Mutating a nanobody against a DUF5615 family PIN-like protein

The starting design is a nanobody set against a DUF5615 family PIN-like protein from the Bacteroidota/Chlorobiota group. All structures and binding effects here are model predictions, and experiments might show otherwise.

Target sequence: MIDFVADESVDFNLISTLRDKNYNVISILEDFSGVSDSKVLGIAAQHNAILLTEDKDFGKLVIRLKFKHSGILLIRLEGMKSYDKTNLFLKTINQHKENMRQNFSVLTSRNLRIRQLNP

Starting nanobody: QVQLQESGGGLVQAGGSLRVSCAASGRTSGLDIFAWFRQAPGKEREFLAAMVSSGRTAYGDSVRGRFTISRDYAKNSVDLQLDGLRPEDTAVYYCAAVDDFDIEEDRGDFDYWGQGTQVTVSS

Co-folded model of the target and the binder:
């Protein structure tokens, strides 16, 4: 069972932190380097996994074009020290993973916003 | 206020190419995403391609590999190159745009739409 798919924008330290906590993560950089956005979304949907990205522009396109997905987490933690970033990220995953399924979520240093797409 | 005007449509034989252009005028400095859609009679509007002001692009599955979105800085336009045209590509092609927005709070549609340019592909 795959919990997350991380696109090529995601800091590998975050992927490593998830794997250390026994989450199953596909890294697009490791296994599918260079594939299109459509393929990345397809891989996540195939596994019913949450897609992790740090690409704000991709997030904007998903919202405006209403791309089909099984859950997306946009990680906006740039500027945080590595230890604080990984701790906040992991805490968020542990507490809210199931609430992120099928939703578009944005994590910043100040909050987590979870947006329900169409019912 | 922003106005969008499409141009470059016309009649072309199957297998041919056309380039459609979207010129933006008015208060354009705040525009963040440009997109191309098409709509054939009796069908829903279909997403074709989009470009973020940063240069990031996305394409609809039905046109990936055949259509290319690009920016023409000399014309201040966002263009869509239509290659390998087929009769089923016949439609009115629309340019759309939206202002920069706060990704954390906005789920809206596109704010500005052109009037469209007809593309007809004959067999």

Numbering is sequential along each chain and follows no antibody scheme. The nanobody gathers around the target helix from Lys56 to Leu65. Its CDR2 meets an acidic patch, while its carboxylate-rich CDR3 reaches among target lysines and arginines.

Round 1 makes T57I+D99E+R107Y, a variant that may well, by prediction, bind more tightly than the start. Binder Tyr107 keeps arginine's contact with target Arg115 and adds Leu117, plausibly replacing like-charge repulsion with nonpolar packing. Binder Ile57 only grazes the target and Glu99 makes no lasting contact, though no mutation is tested separately. All three carry forward.

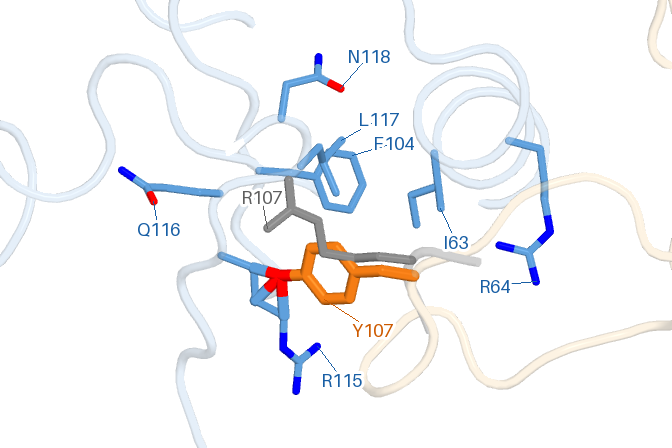
R107Y, with the old side chain gray, the new one orange, and target residues including Arg115 and Leu117 blue. Only one of the repeated predictions is pictured each time, with dashes for its possible hydrogen bonds; the text counts only contacts that most of the models share.

Round 2, D32V+D109N, is a step backward from the running best in predicted binding. Binder Val32 loses the salt bridge to target Lys60, and binder Asn109 meets target Lys66 with a hydrogen bond in place of a salt bridge. Removing negative charge beside these lysines probably costs attraction.

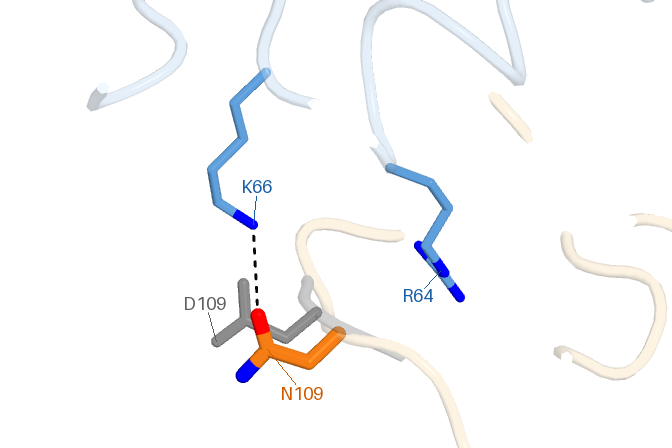
D109N beside target Arg64 and Lys66.

Round 3 tries A50Y+I57V, and computed affinity declines sharply relative to the running best. No reliable pose emerges. Binder Ala50 lies just against target Leu61 and Leu65, so a tyrosine ring may lack room.

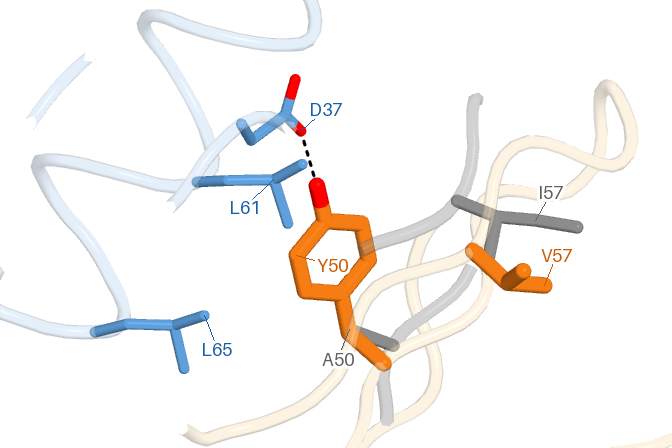
A50Y+I57V with target Asp37, Leu61 and Leu65.

Round 4 makes I103V+Y107I, which the model suggests may well bind more tightly than the running best. Binder Val103 stays against target Lys56, Lys60, Ile63 and Leu74, with a shorter reach than isoleucine. Binder Ile107 retains target Arg115 and Leu117 and gains a backbone hydrogen bond to target Lys66. The smaller side chains may let the loop settle better, and both are kept.

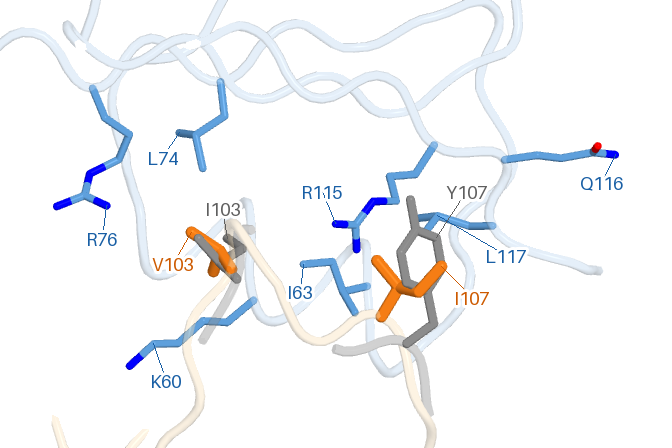
I103V+Y107I with target Ile63, Leu74, Arg115 and Leu117.

Round 5, D32W+E104T+G108E, is a large step backward in predicted binding, with no dependable structure. In the running best, binder Asp32 pairs with target Lys60, binder Glu104 with target Arg76 and Arg110, and binder Gly108 makes backbone hydrogen bonds to target Arg64 and Lys66. Lost charge pairs or a crowded loop could be responsible.

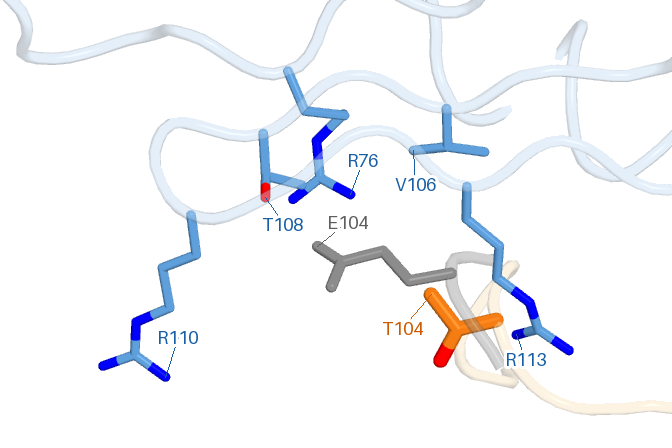
E104T near target Arg76, Val106, Thr108 and Arg110.

Round 6 tries E104P+F110Y, and affinity in silico falls far below the running best. The pose is uncertain. Proline removes the binder's Glu104 carboxylate and constrains the backbone, while tyrosine adds a hydroxyl where binder Phe110 rests on target Arg64 and Leu65. Either could disturb the fit.

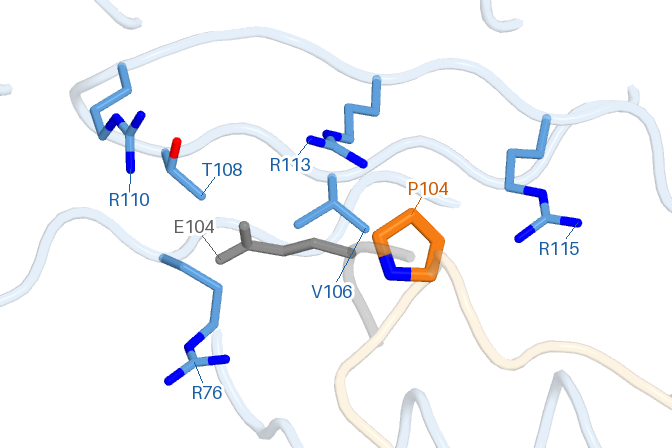
E104P near target Arg76, Arg110 and Arg115.

Round 7 makes V52R+R56H, which is expected to bind far less tightly than the running best. Binder Arg52 pairs with target Asp57 but brings positive charge close to target Lys60. Binder His56 gives up arginine's salt bridges to target Asp37 and Asp55. The relocated charge apparently cannot replace the original.

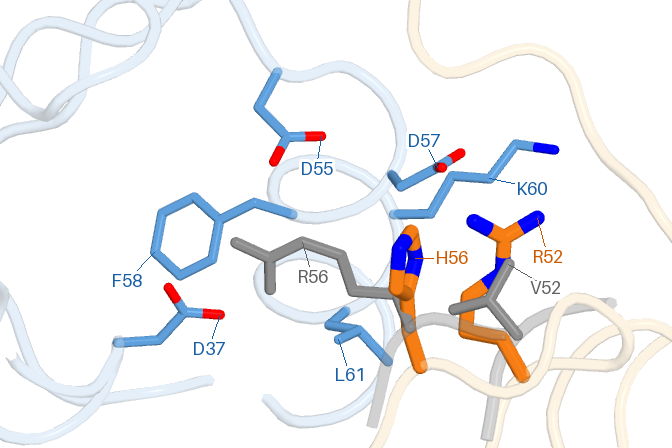
V52R+R56H with target Asp37, Asp55, Asp57 and Lys60.

Round 8, F101G+V103I, is a loss in modelled binding relative to the running best. Glycine removes a ring that lies across target Lys60, Ile63 and Arg64. Binder Ile103 extends to target Arg76 and Phe104, but that added packing seemingly does not compensate.

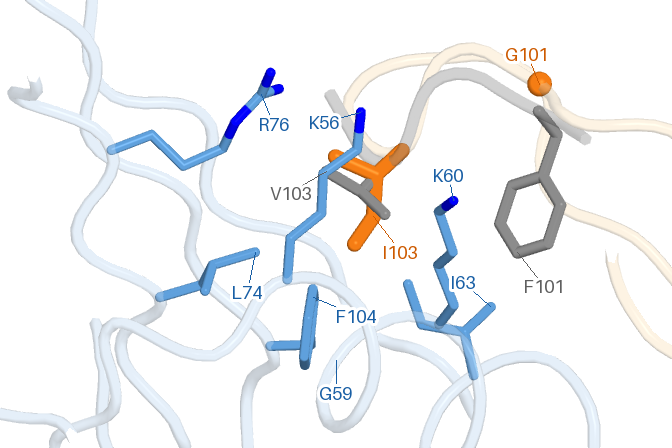
F101G+V103I with target Lys60, Ile63, Leu74 and Phe104.

Round 9 tries E99D+E105D+I107S, and computed affinity declines from the running best. Binder residue 99 remains out of steady contact, and binder Asp105 preserves the salt bridge to target Arg113. Binder Ser107 only brushes target Arg115 and Leu117, making lost packing the likeliest explanation.

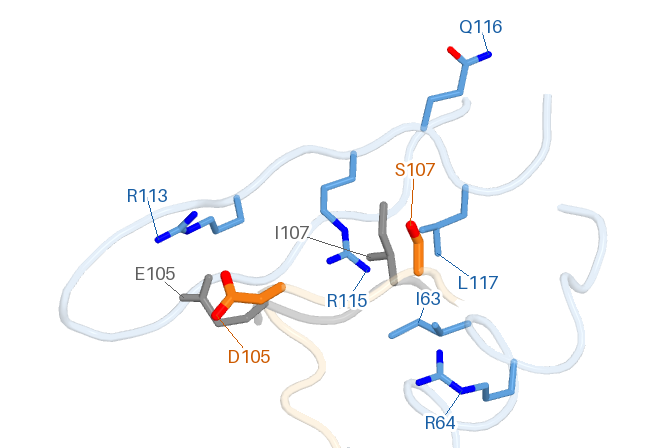
E105D+I107S with target Arg113, Arg115 and Leu117.

Round 10 makes D100E+V103I, which as modelled may well bind about as tightly as the running best. Binder Glu100 keeps the salt bridge to target Lys60, and binder Ile103 occupies much the same site as valine, against target Ile63 and Leu74. The chemistry changes little, and neither mutation is kept.

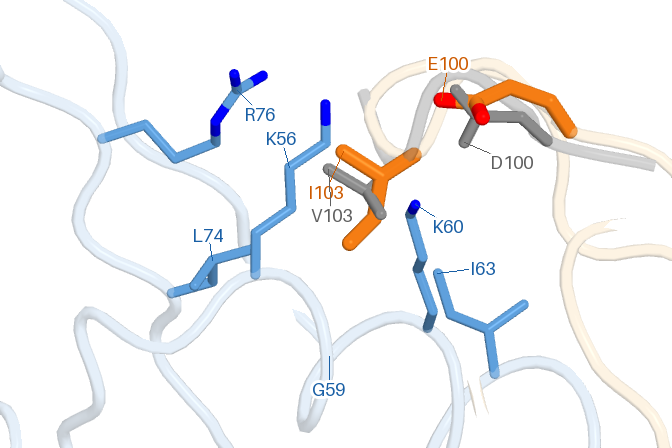
D100E+V103I with target Lys60, Ile63 and Leu74.

Round 11, D106E+D109E, is a step backward in predicted binding. Binder Glu106 still pairs with target Arg64, and binder Glu109 pairs with target Lys66, but binder Ile107 loses its backbone hydrogen bond to that lysine. The longer side chains may shift the loop, though the contacts give no clear explanation.

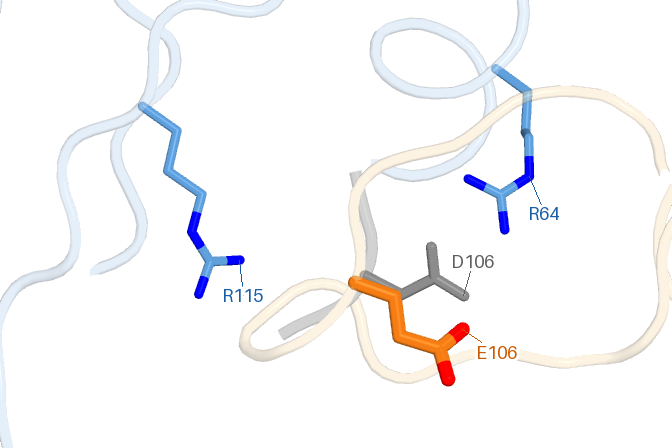
D106E with target Arg64 and Arg115.

Round 12 tries S54Y+R56P, and modelled affinity drops below the running best. Binder Tyr54 loses serine's hydrogen bond to target Asp57. Binder Pro56 still touches that aspartate but cannot form salt bridges to target Asp37 and Asp55, which probably leaves the acidic patch short of polar partners.

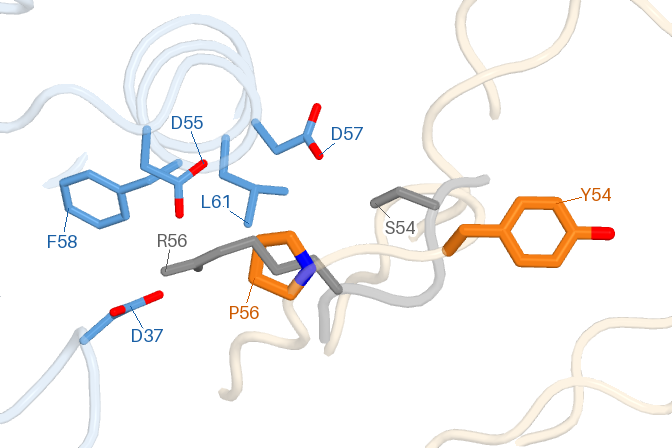
S54Y+R56P with target Asp37, Asp55 and Asp57.

Round 13 makes V98P+D109R, predicted to bind much less tightly than the running best. The variant cannot be placed with confidence. Both original residues touch target Arg64, so proline may distort a contact-bearing stretch of CDR3, while the new arginine may be repelled by target Arg64 and Lys66.

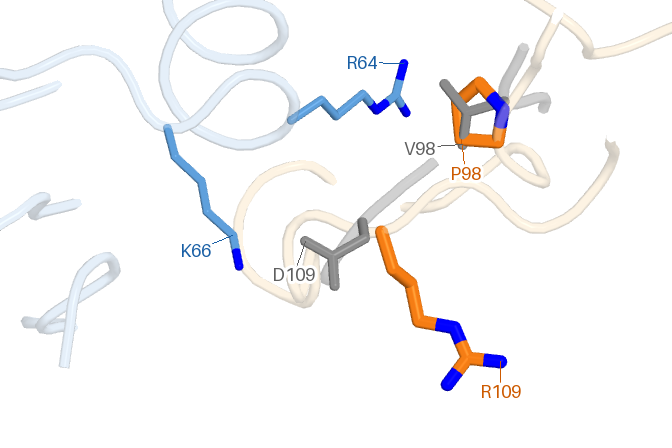
V98P+D109R beside target Arg64 and Lys66.

Round 14, D100F+F110L, is an improvement over the running best in predicted binding. Binder Phe100 gives up the salt bridge to target Lys60, and binder Leu110 keeps target Leu65 but leaves target Arg64. Binder Ile33 now meets that arginine, and the binder's own Arg64 reaches target Ser36. A small resettling is possible, but the local contacts do not explain the gain. Both mutations carry forward.

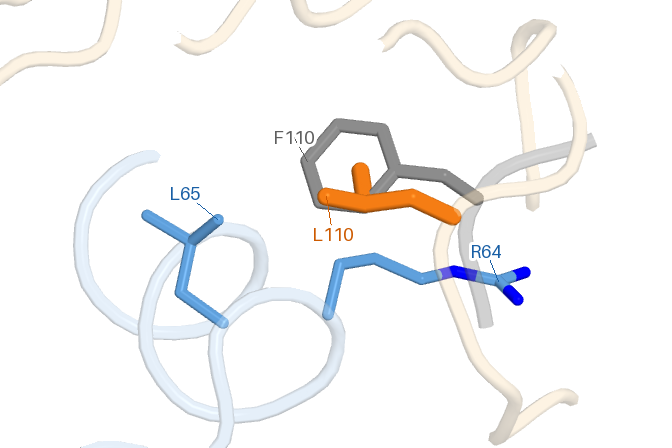
F110L beside target Arg64 and Leu65.

Round 15 tries V98E+E104D+G108S, and computed affinity falls steeply from the running best. Binder Glu98 gains a salt bridge to target Arg64. Binder Asp104 still pairs with target Arg76 but no longer rests on target Val106 and Thr108, and packing is also lost from binder Ile107 to target Leu117 and from binder Leu110 to target Leu65. Charge pairing apparently cannot make up for a looser fit.

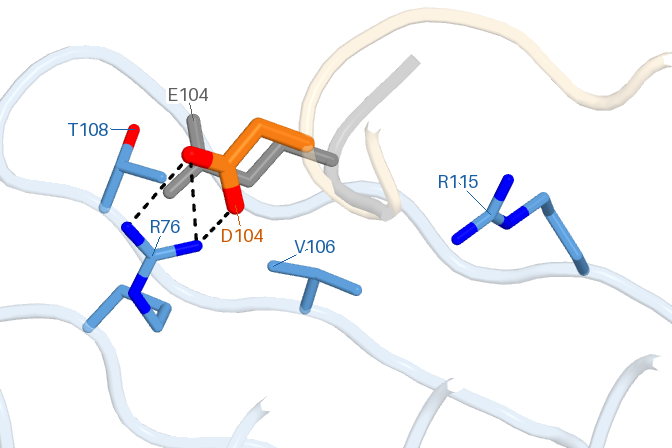
E104D with target Arg76, Val106 and Thr108.

Round 16 makes V103A+G108S, which by prediction may well bind far less tightly than the running best. Binder Ala103 keeps a backbone hydrogen bond to target Arg115 but loses all of valine's packing, including that against target Ile63 and Leu74. Binder Ser108 switches its backbone bond from target Lys66 to Arg64. An underfilled site and an altered loop could both contribute.

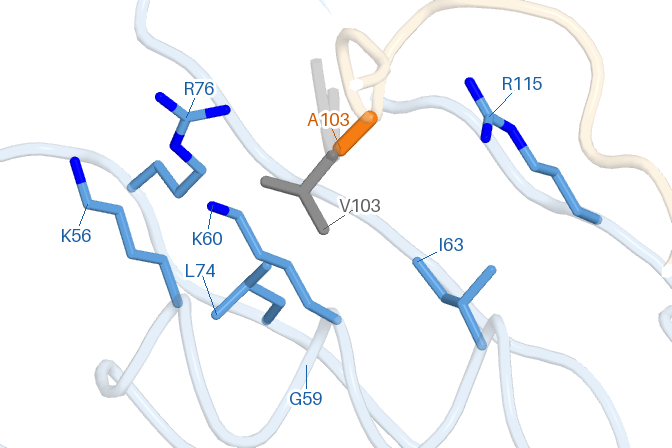
V103A with target Lys56, Lys60, Ile63 and Leu74.

Round 17, A35K+F101L+D106A, is a large step backward in modelled binding, and no trustworthy pose results. Binder Lys35 may push a charge against target Leu65, binder Leu101 offers less surface than the ring it replaces, and binder Ala106 cannot form the salt bridge to target Arg64. Their effects cannot be separated.

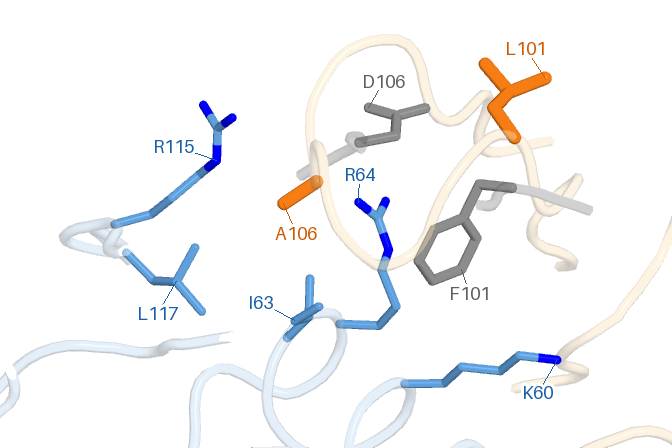
F101L+D106A with target Lys60, Ile63 and Arg64.

The best design overall comes from round 14 and differs from the start by T57I+D99E+D100F+I103V+R107I+F110L. It is predicted to bind far better than the start, and its interface is modelled with confidence.

Final nanobody: QVQLQESGGGLVQAGGSLRVSCAASGRTSGLDIFAWFRQAPGKEREFLAAMVSSGRIAYGDSVRGRFTISRDYAKNSVDLQLDGLRPEDTAVYYCAAVEFFDVEEDIGDLDYWGQGTQVTVSS

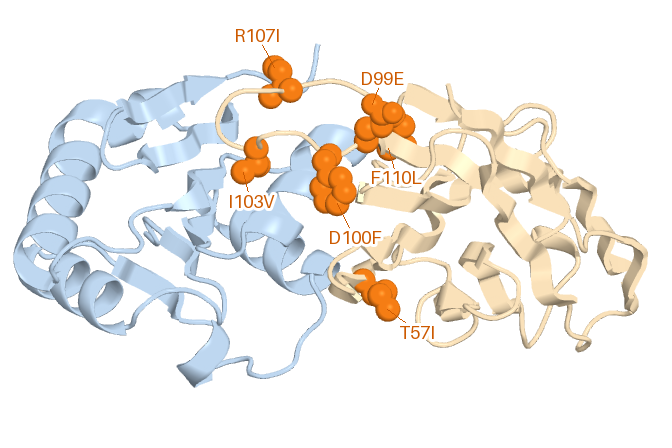
The whole final complex, with the target pale blue, the binder pale orange, and side chains that differ from the start as orange spheres.

For this target, the predictions favor matched charges around a closely packed helix. Binder Arg56 and Ser54 serve the target's acidic patch, while binder Asp32, Glu104, Glu105, Asp106 and Asp109 pair with target Lys60, Arg76, Arg113, Arg64 and Lys66, respectively. Not every salt bridge is needed, since the best design does without the one at binder position 100.

For packing, the predictions favor a binder with an aromatic ring at 101, valine or isoleucine at 103, a branched hydrophobic residue at 107 and leucine at 110, supported by Ile33, Phe47, Val52 and Val98, with glycine kept at 108. Because mutations come in groups, each preference is an inference. The predictions weigh against bulk at binder positions 35 and 50, very small side chains at 101, 103 or 107, new prolines in the contact loops, positive charge near target Lys60 or Lys66, and changing the length of the binder's acids at 104, 106 and 109.